The target is the Cyclic-phosphate processing Receiver domain-containing protein.

Target sequence: MEEERVKLWVDDERPPPEGWVWAKDSATAISALGTANVSHLSLDHDLGTRPDGAVDDTRAVVNWICEMRGLYGDDYWPAVVYVHTANPVGREWLEGMVNRYGPGVSRW

Starting minibinder: GEYVIIRGRPRRPDDPHRFDPTTSIDELGPGRYELIGVYSVPAEVADPTPDELRRYNASSPPADYRVMLFRRID

All structures and effects of sequence changes here are inferred from computer predictions, not measured.

## Variant 1: positions 17, 28 and 29

The binder takes H to Y at position 17, L to F at 28 and G to A at 29. Of these loop residues, H17 rests against target Y72, L28 grazes target V21, and G29 has no consistent partner. The predicted affinity conferred by the trio falls far below that of the starting design. No reliable binding pose emerges, and the three effects cannot be separated.

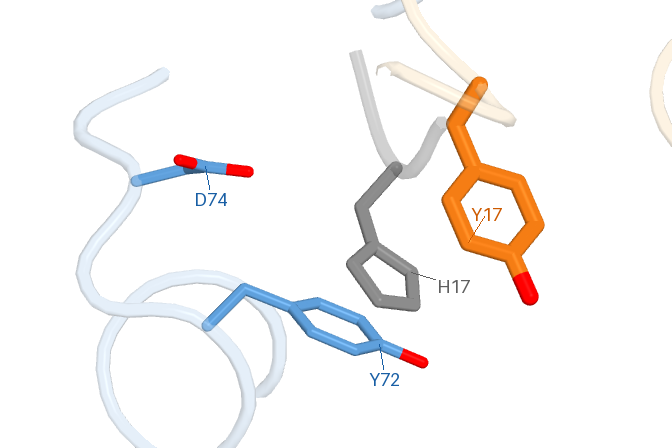
H to Y at position 17, overlaid on the earlier pose near target Y72 and D74, with the old side chain gray, the new one orange and target residues blue. Here and below, any dashes link polar atoms that lie close in one sampled model; the text counts only contacts that most of the models share.

## Variant 2: position 68

M to T at position 68 alters a fourth-strand residue lying against target T35 and A36. For this variant, computed affinity declines sharply. The binder's placement becomes uncertain, perhaps because short, branched threonine cannot cover the surface that methionine reaches.

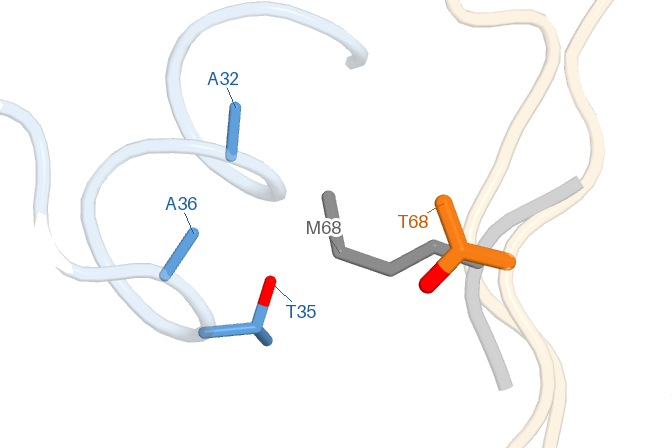
M to T at position 68, with target A32, T35 and A36.

## Variant 3: position 30

P to D at position 30 replaces a loop proline with no lasting target contact. This binder is predicted to be looser than the starting design. D30 brushes target E18, and binder H17 gains contact with target M68. Neighbouring negative charges or a floppier loop could account for the loss.

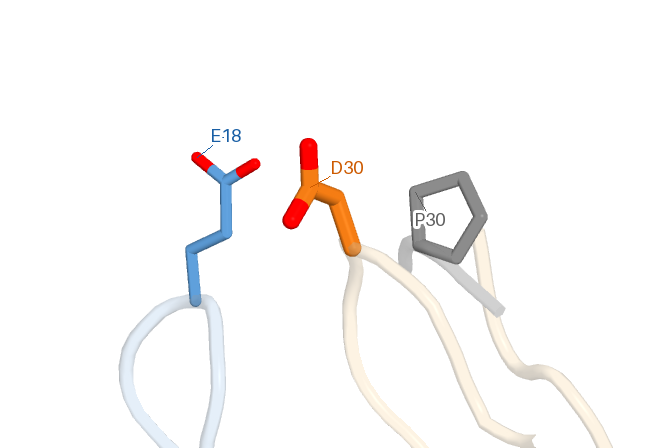
P to D at position 30, with target E18.

## Variant 4: position 23

T to L at position 23 changes a loop residue that only skims target E4. The replacement seems inconsequential for predicted binding, so the starting design stays. L23 settles against target T35, a contact that apparently brings little net benefit.

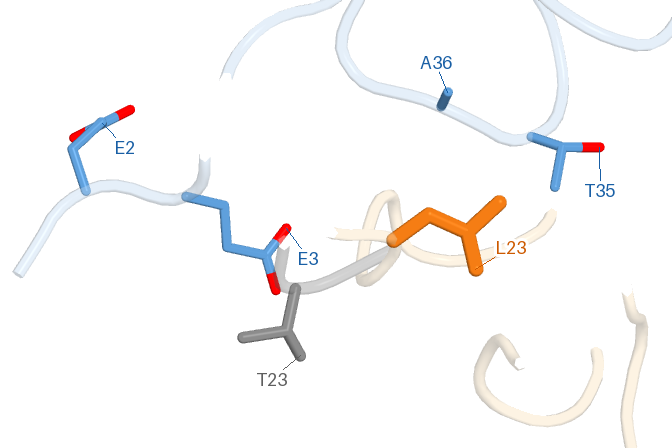
T to L at position 23, with target E2, E3, T35 and A36.

## Variant 5: positions 23, 26 and 74

This variant combines T to K at position 23, D to N at 26 and D to L at 74. Binder T23 and D26 adjoin target E4, while the binder's terminal D74 lies near target E18. Owing to these replacements, the modelled complex weakens greatly. It has no dependable pose. Easing repulsion between acids sounds helpful, and the contacts do not explain the loss.

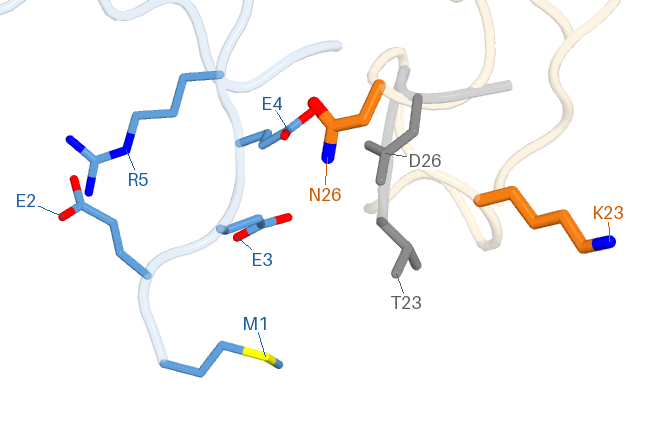
D to N at position 26 and T to K at 23, with target M1 through R5.

## Variant 6: position 35

L to K at position 35 falls in the third strand, where leucine pairs its backbone with target W22 and nestles against target helix residues T28 and A32. The expected affinity with lysine trails far behind that of the starting design. The binder finds no convincing placement, plausibly because a charge is costly to bury against this uncharged patch.

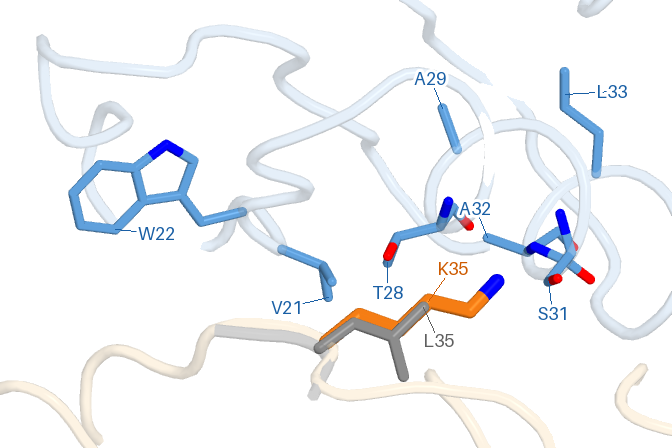
L to K at position 35, overlaid on the earlier pose, with target residues including W22, T28 and A32.

## Variant 7: position 26

D to E at position 26 lengthens a loop acid that touches target E4 despite their shared charge. For this variant, predicted affinity declines. E26 has no regular partner, and binder S24 leans on target E4 instead. Aspartate's fit may matter more than its repulsion.

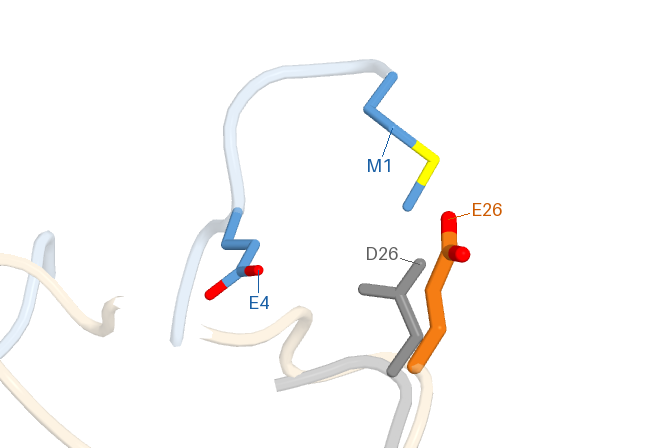
D to E at position 26, with target M1 and E4.

## Variant 8: positions 18, 23 and 24

Next come R to N at position 18, T to Q at 23 and S to H at 24, all in loops. R18 forms a salt bridge with target D74, and the other two graze target E4. The prediction is a much looser binder than the starting design. Without a trustworthy pose, the loss cannot be pinned on the salt bridge or on any one replacement.

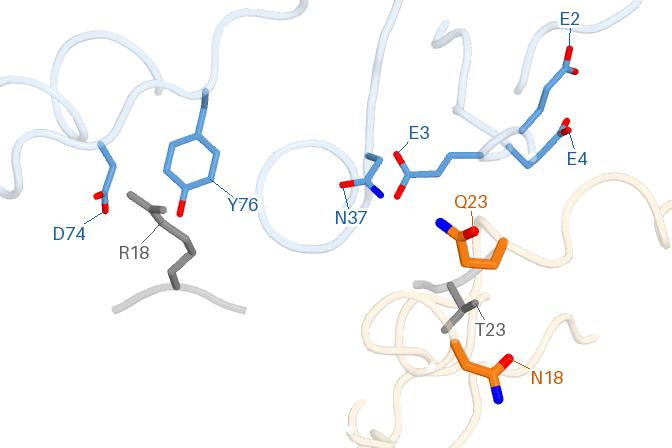
T to Q at position 23 and R to N at 18, with target residues including E4, D74 and Y76.

## Variant 9: positions 8, 29 and 30

Here we have G to A at position 8, in the first strand, with G to A at 29 and P to D at 30, in a loop. None of the old residues consistently meets the target. Together the replacements appear favorable to predicted binding, and all three are carried into the new best design so far.

A8, A29 and D30 lightly touch target T35, G19 and E18, respectively. Hydrogen bonds appear from binder R11 to target N37, from the binder's H17 backbone to target Y76, and from binder R18 to the backbone of target D75. Meanwhile R18 loses its salt bridge, binder I25 leaves target V6, and binder R71 no longer sits near the like-charged target K24. Since D30 alone is unfavorable, one or both alanines probably help, perhaps by restricting the backbone.

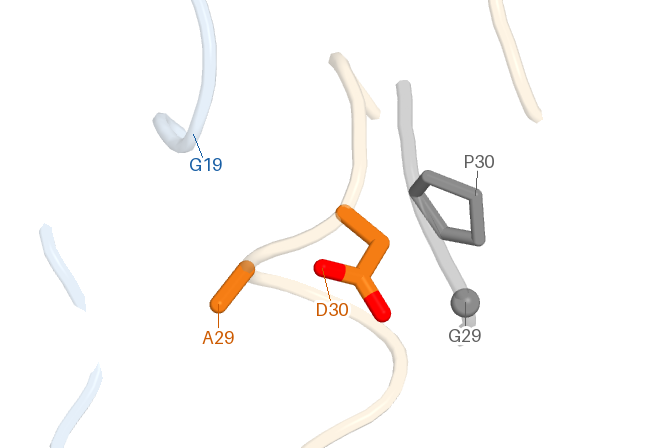
P to D at position 30 and G to A at 29, with target G19.

## Variant 10: position 25

I to S at position 25 shrinks a loop residue that lies against target E4 and R5, with a backbone hydrogen bond to E4. The modelled complex stays about as stable, and isoleucine is kept. S25 only skims target E4, R5 and V6, while target N37 trades its bond with binder R11 for contact with binder P21. A bulky side chain seems dispensable here.

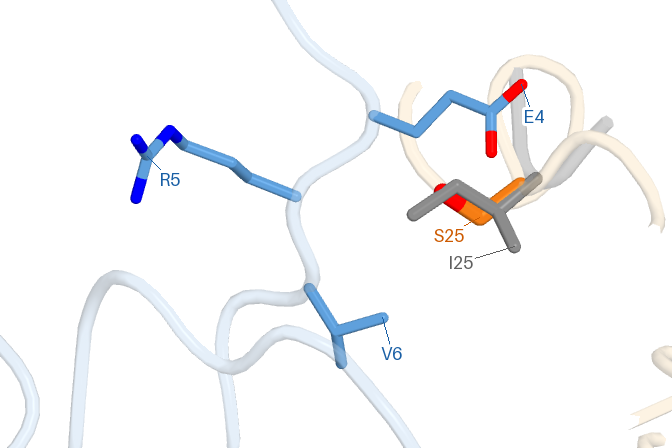
I to S at position 25, with target E4, R5 and V6.

## Variant 11: position 28

L to F at position 28 enlarges a loop leucine now seated against target V21. The computed affinity conferred by phenylalanine is far below that of the best design so far. The ring merely grazes V21. Binder I25 shifts from target R5 to V6, and binder R11 and R32 lose their hydrogen bonds to target N37 and P16. The rigid ring probably fits poorly and disturbs the surrounding loop.

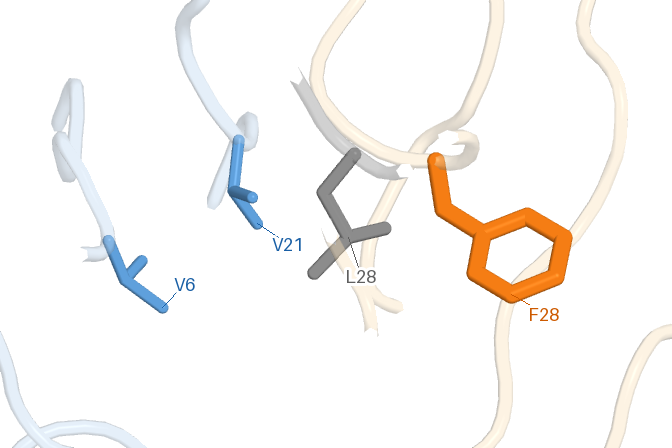
L to F at position 28, with target V6 and V21.

## Variant 12: positions 21, 32 and 35

The replacements are P to N at position 21, R to F at 32 and L to H at 35. P21, in the second strand, touches target A36. R32 reaches from a loop along target P16, P17 and E18, hydrogen bonding to the P16 backbone, and L35 meets target W22, T28 and A32. For this variant, predicted affinity drops steeply. No clear pose remains, and any of the three changes could be responsible.

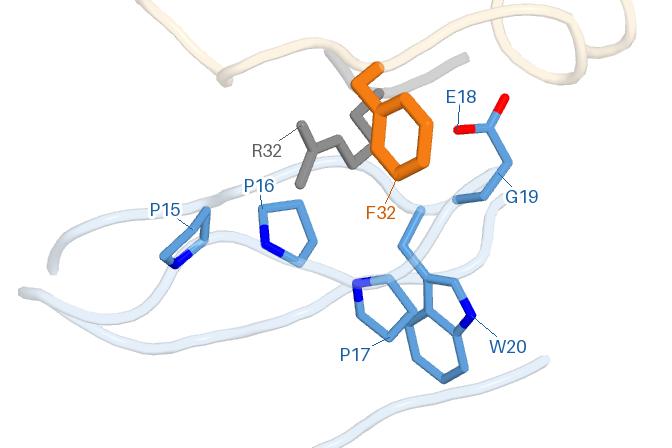
R to F at position 32, overlaid on the earlier pose, with target P15 through W20.

## Variant 13: position 17

H to M at position 17 replaces a ring resting on target Y72, in a residue whose backbone bonds to target Y76. This binder is expected to be far looser than the best design so far. Its placement is unresolved, suggesting that flexible methionine cannot reproduce the fit of histidine's compact, polar ring.

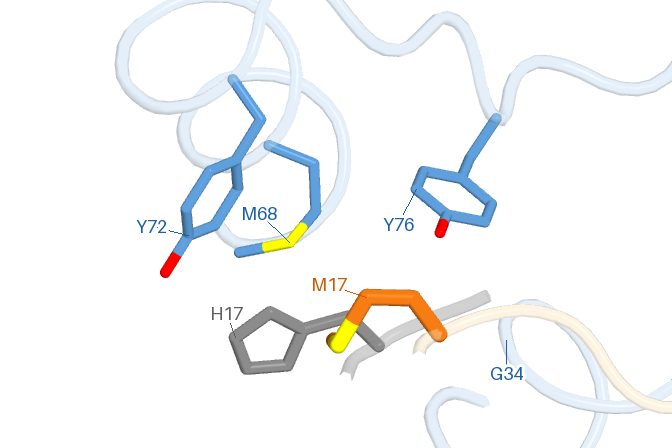
H to M at position 17, with target G34, M68, Y72 and Y76.

## Variant 14: positions 29, 32 and 34

This variant has A to G at position 29, R to S at 32 and E to R at 34. A29 brushes target G19, R32 follows target P16 through E18, and third-strand E34 forms a salt bridge with target K24. The combination seems strongly unfavorable to modelled binding. No reliable pose is found. Arginine may repel K24 and serine may lack reach, but neither is tested alone.

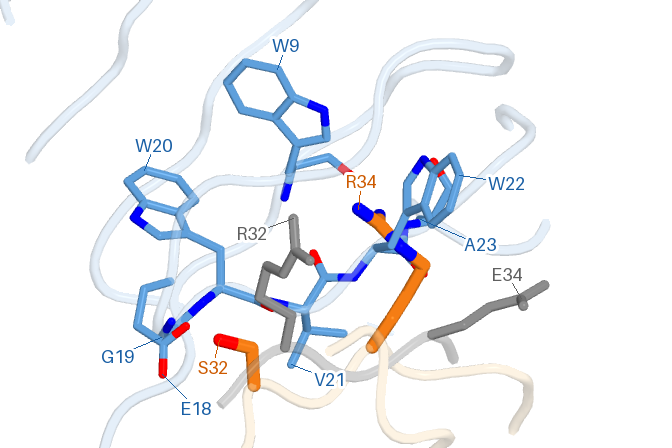
R to S at position 32 and E to R at 34, overlaid on the earlier pose, with target W9 and E18 through A23.

## Variant 15: position 32

R to K at position 32 keeps the positive charge of the residue bonded to the target's P16 backbone. Owing to this replacement, the predicted complex weakens greatly. K32 holds no lasting contact. Binder L28 leaves target V21, binder I25 exchanges target E4 and R5 for V6, and binder A29 pairs with target G19. Charge alone appears insufficient, and arginine's flat, hydrogen-bonding guanidinium group probably matters.

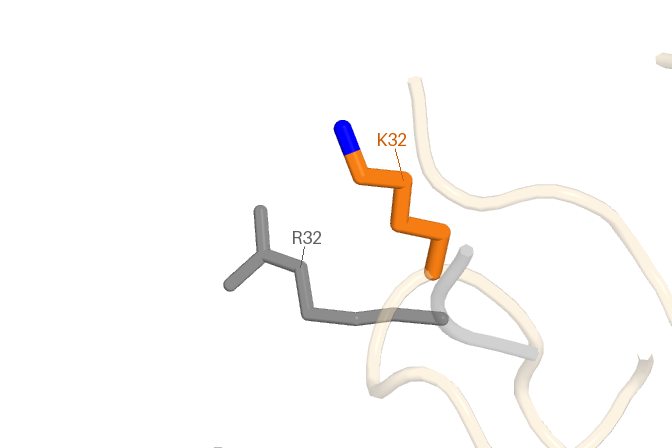
R to K at position 32, with the old binder overlaid on the new pose and no target residue near enough to draw.

## Variant 16: position 20

D to E at position 20 extends a second-strand acid that lightly touches target T35 and N37. The predicted affinity conferred by glutamate exceeds that of the best design so far, and the replacement is carried forward. E20 approaches target E3, another acid, and binder R11 loses its hydrogen bond to target N37. These contacts do not explain the gain.

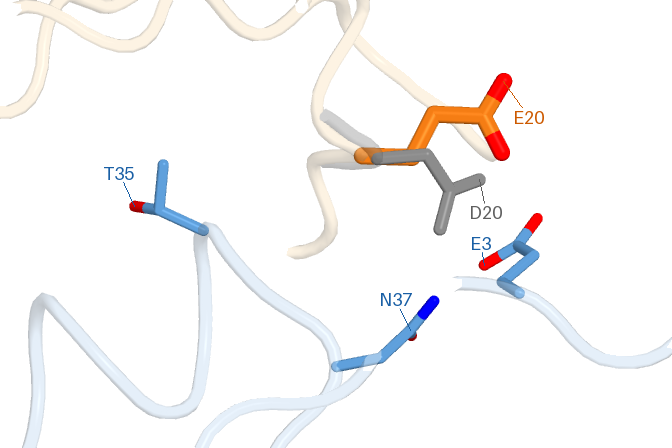
D to E at position 20, with target E3, T35 and N37.

## Variant 17: position 28

L to F at position 28 is now made alongside E20, with the leucine still resting on target V21. For this variant, computed affinity falls sharply. F28 has no stable partner, binder I25 slips from target E4 and R5 to V6, and binder G31 loses its backbone bond to target E18. New backbone bonds from binder A29 to target G19 and W20 apparently cannot compensate. Again the ring seems to rearrange the loop.

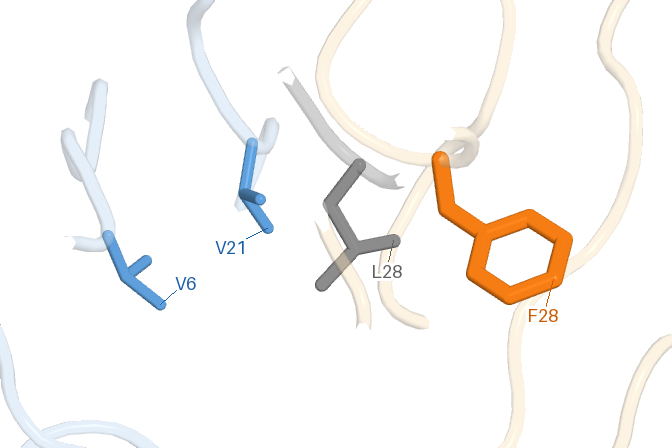
L to F at position 28, with target V6 and V21.

## Variant 18: position 48

P to A at position 48 changes a loop residue with no persistent target contact. The binder is predicted to be looser than the best design so far, so proline stays. Alanine does not engage the target either, so contacts offer no explanation, though proline may stiffen the binder's own fold.

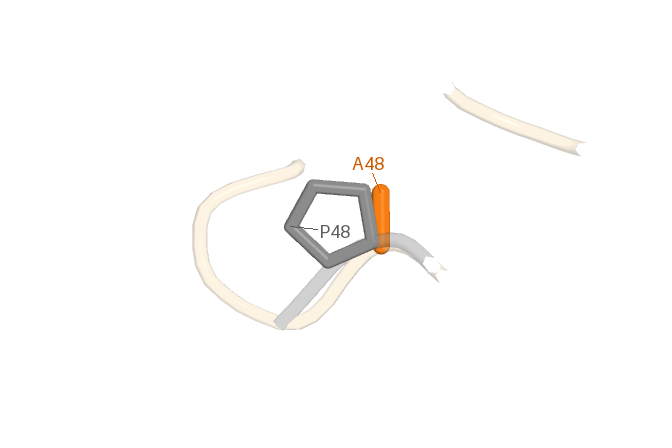
P to A at position 48, with no target residue near enough to draw.

## What the predictions favor

The overall best is variant 16, predicted to bind far better than the start. It carries G to A at positions 8 and 29, D to E at 20 and P to D at 30.

Final sequence: GEYVIIRARPRRPDDPHRFEPTTSIDELADGRYELIGVYSVPAEVADPTPDELRRYNASSPPADYRVMLFRRID

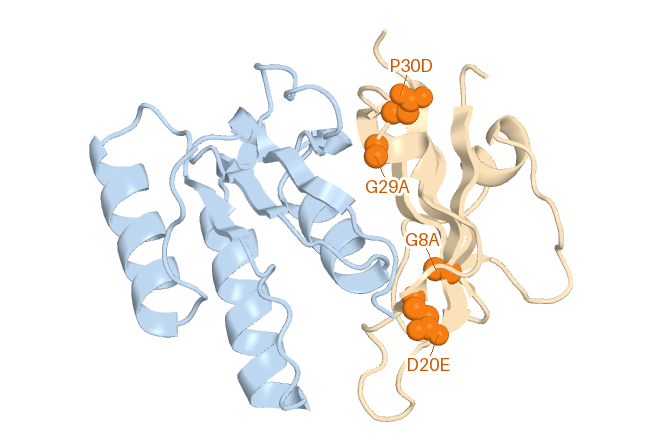
The final complex, with the target pale blue, the binder pale orange and side chains that differ from the start as orange spheres.

The predictions favor a binder strand whose Y33 and L35 pair through their backbones with target W22. Beside it, nonpolar L35, V38 and M68 of the binder cover the target surface from T28 to A36. Single replacements support leucine at 35, methionine at 68, leucine at 28 against target V21, arginine at 32 along target P16 through E18, and histidine at 17, which ends up against target W64, M68 and Y72. Salt bridges from binder E34 to target K24 and binder R18 to target D74 look useful, though neither is tested alone.

The changes to avoid are lysine at 35, threonine at 68, phenylalanine at 28, methionine at 17 and even lysine at 32. Glutamate at 26 and alanine at 48 carry smaller predicted costs, while leucine at 23 and serine at 25 are tolerated. The predicted gains come from positions with little or no previous target contact, with the main contact residues left in place.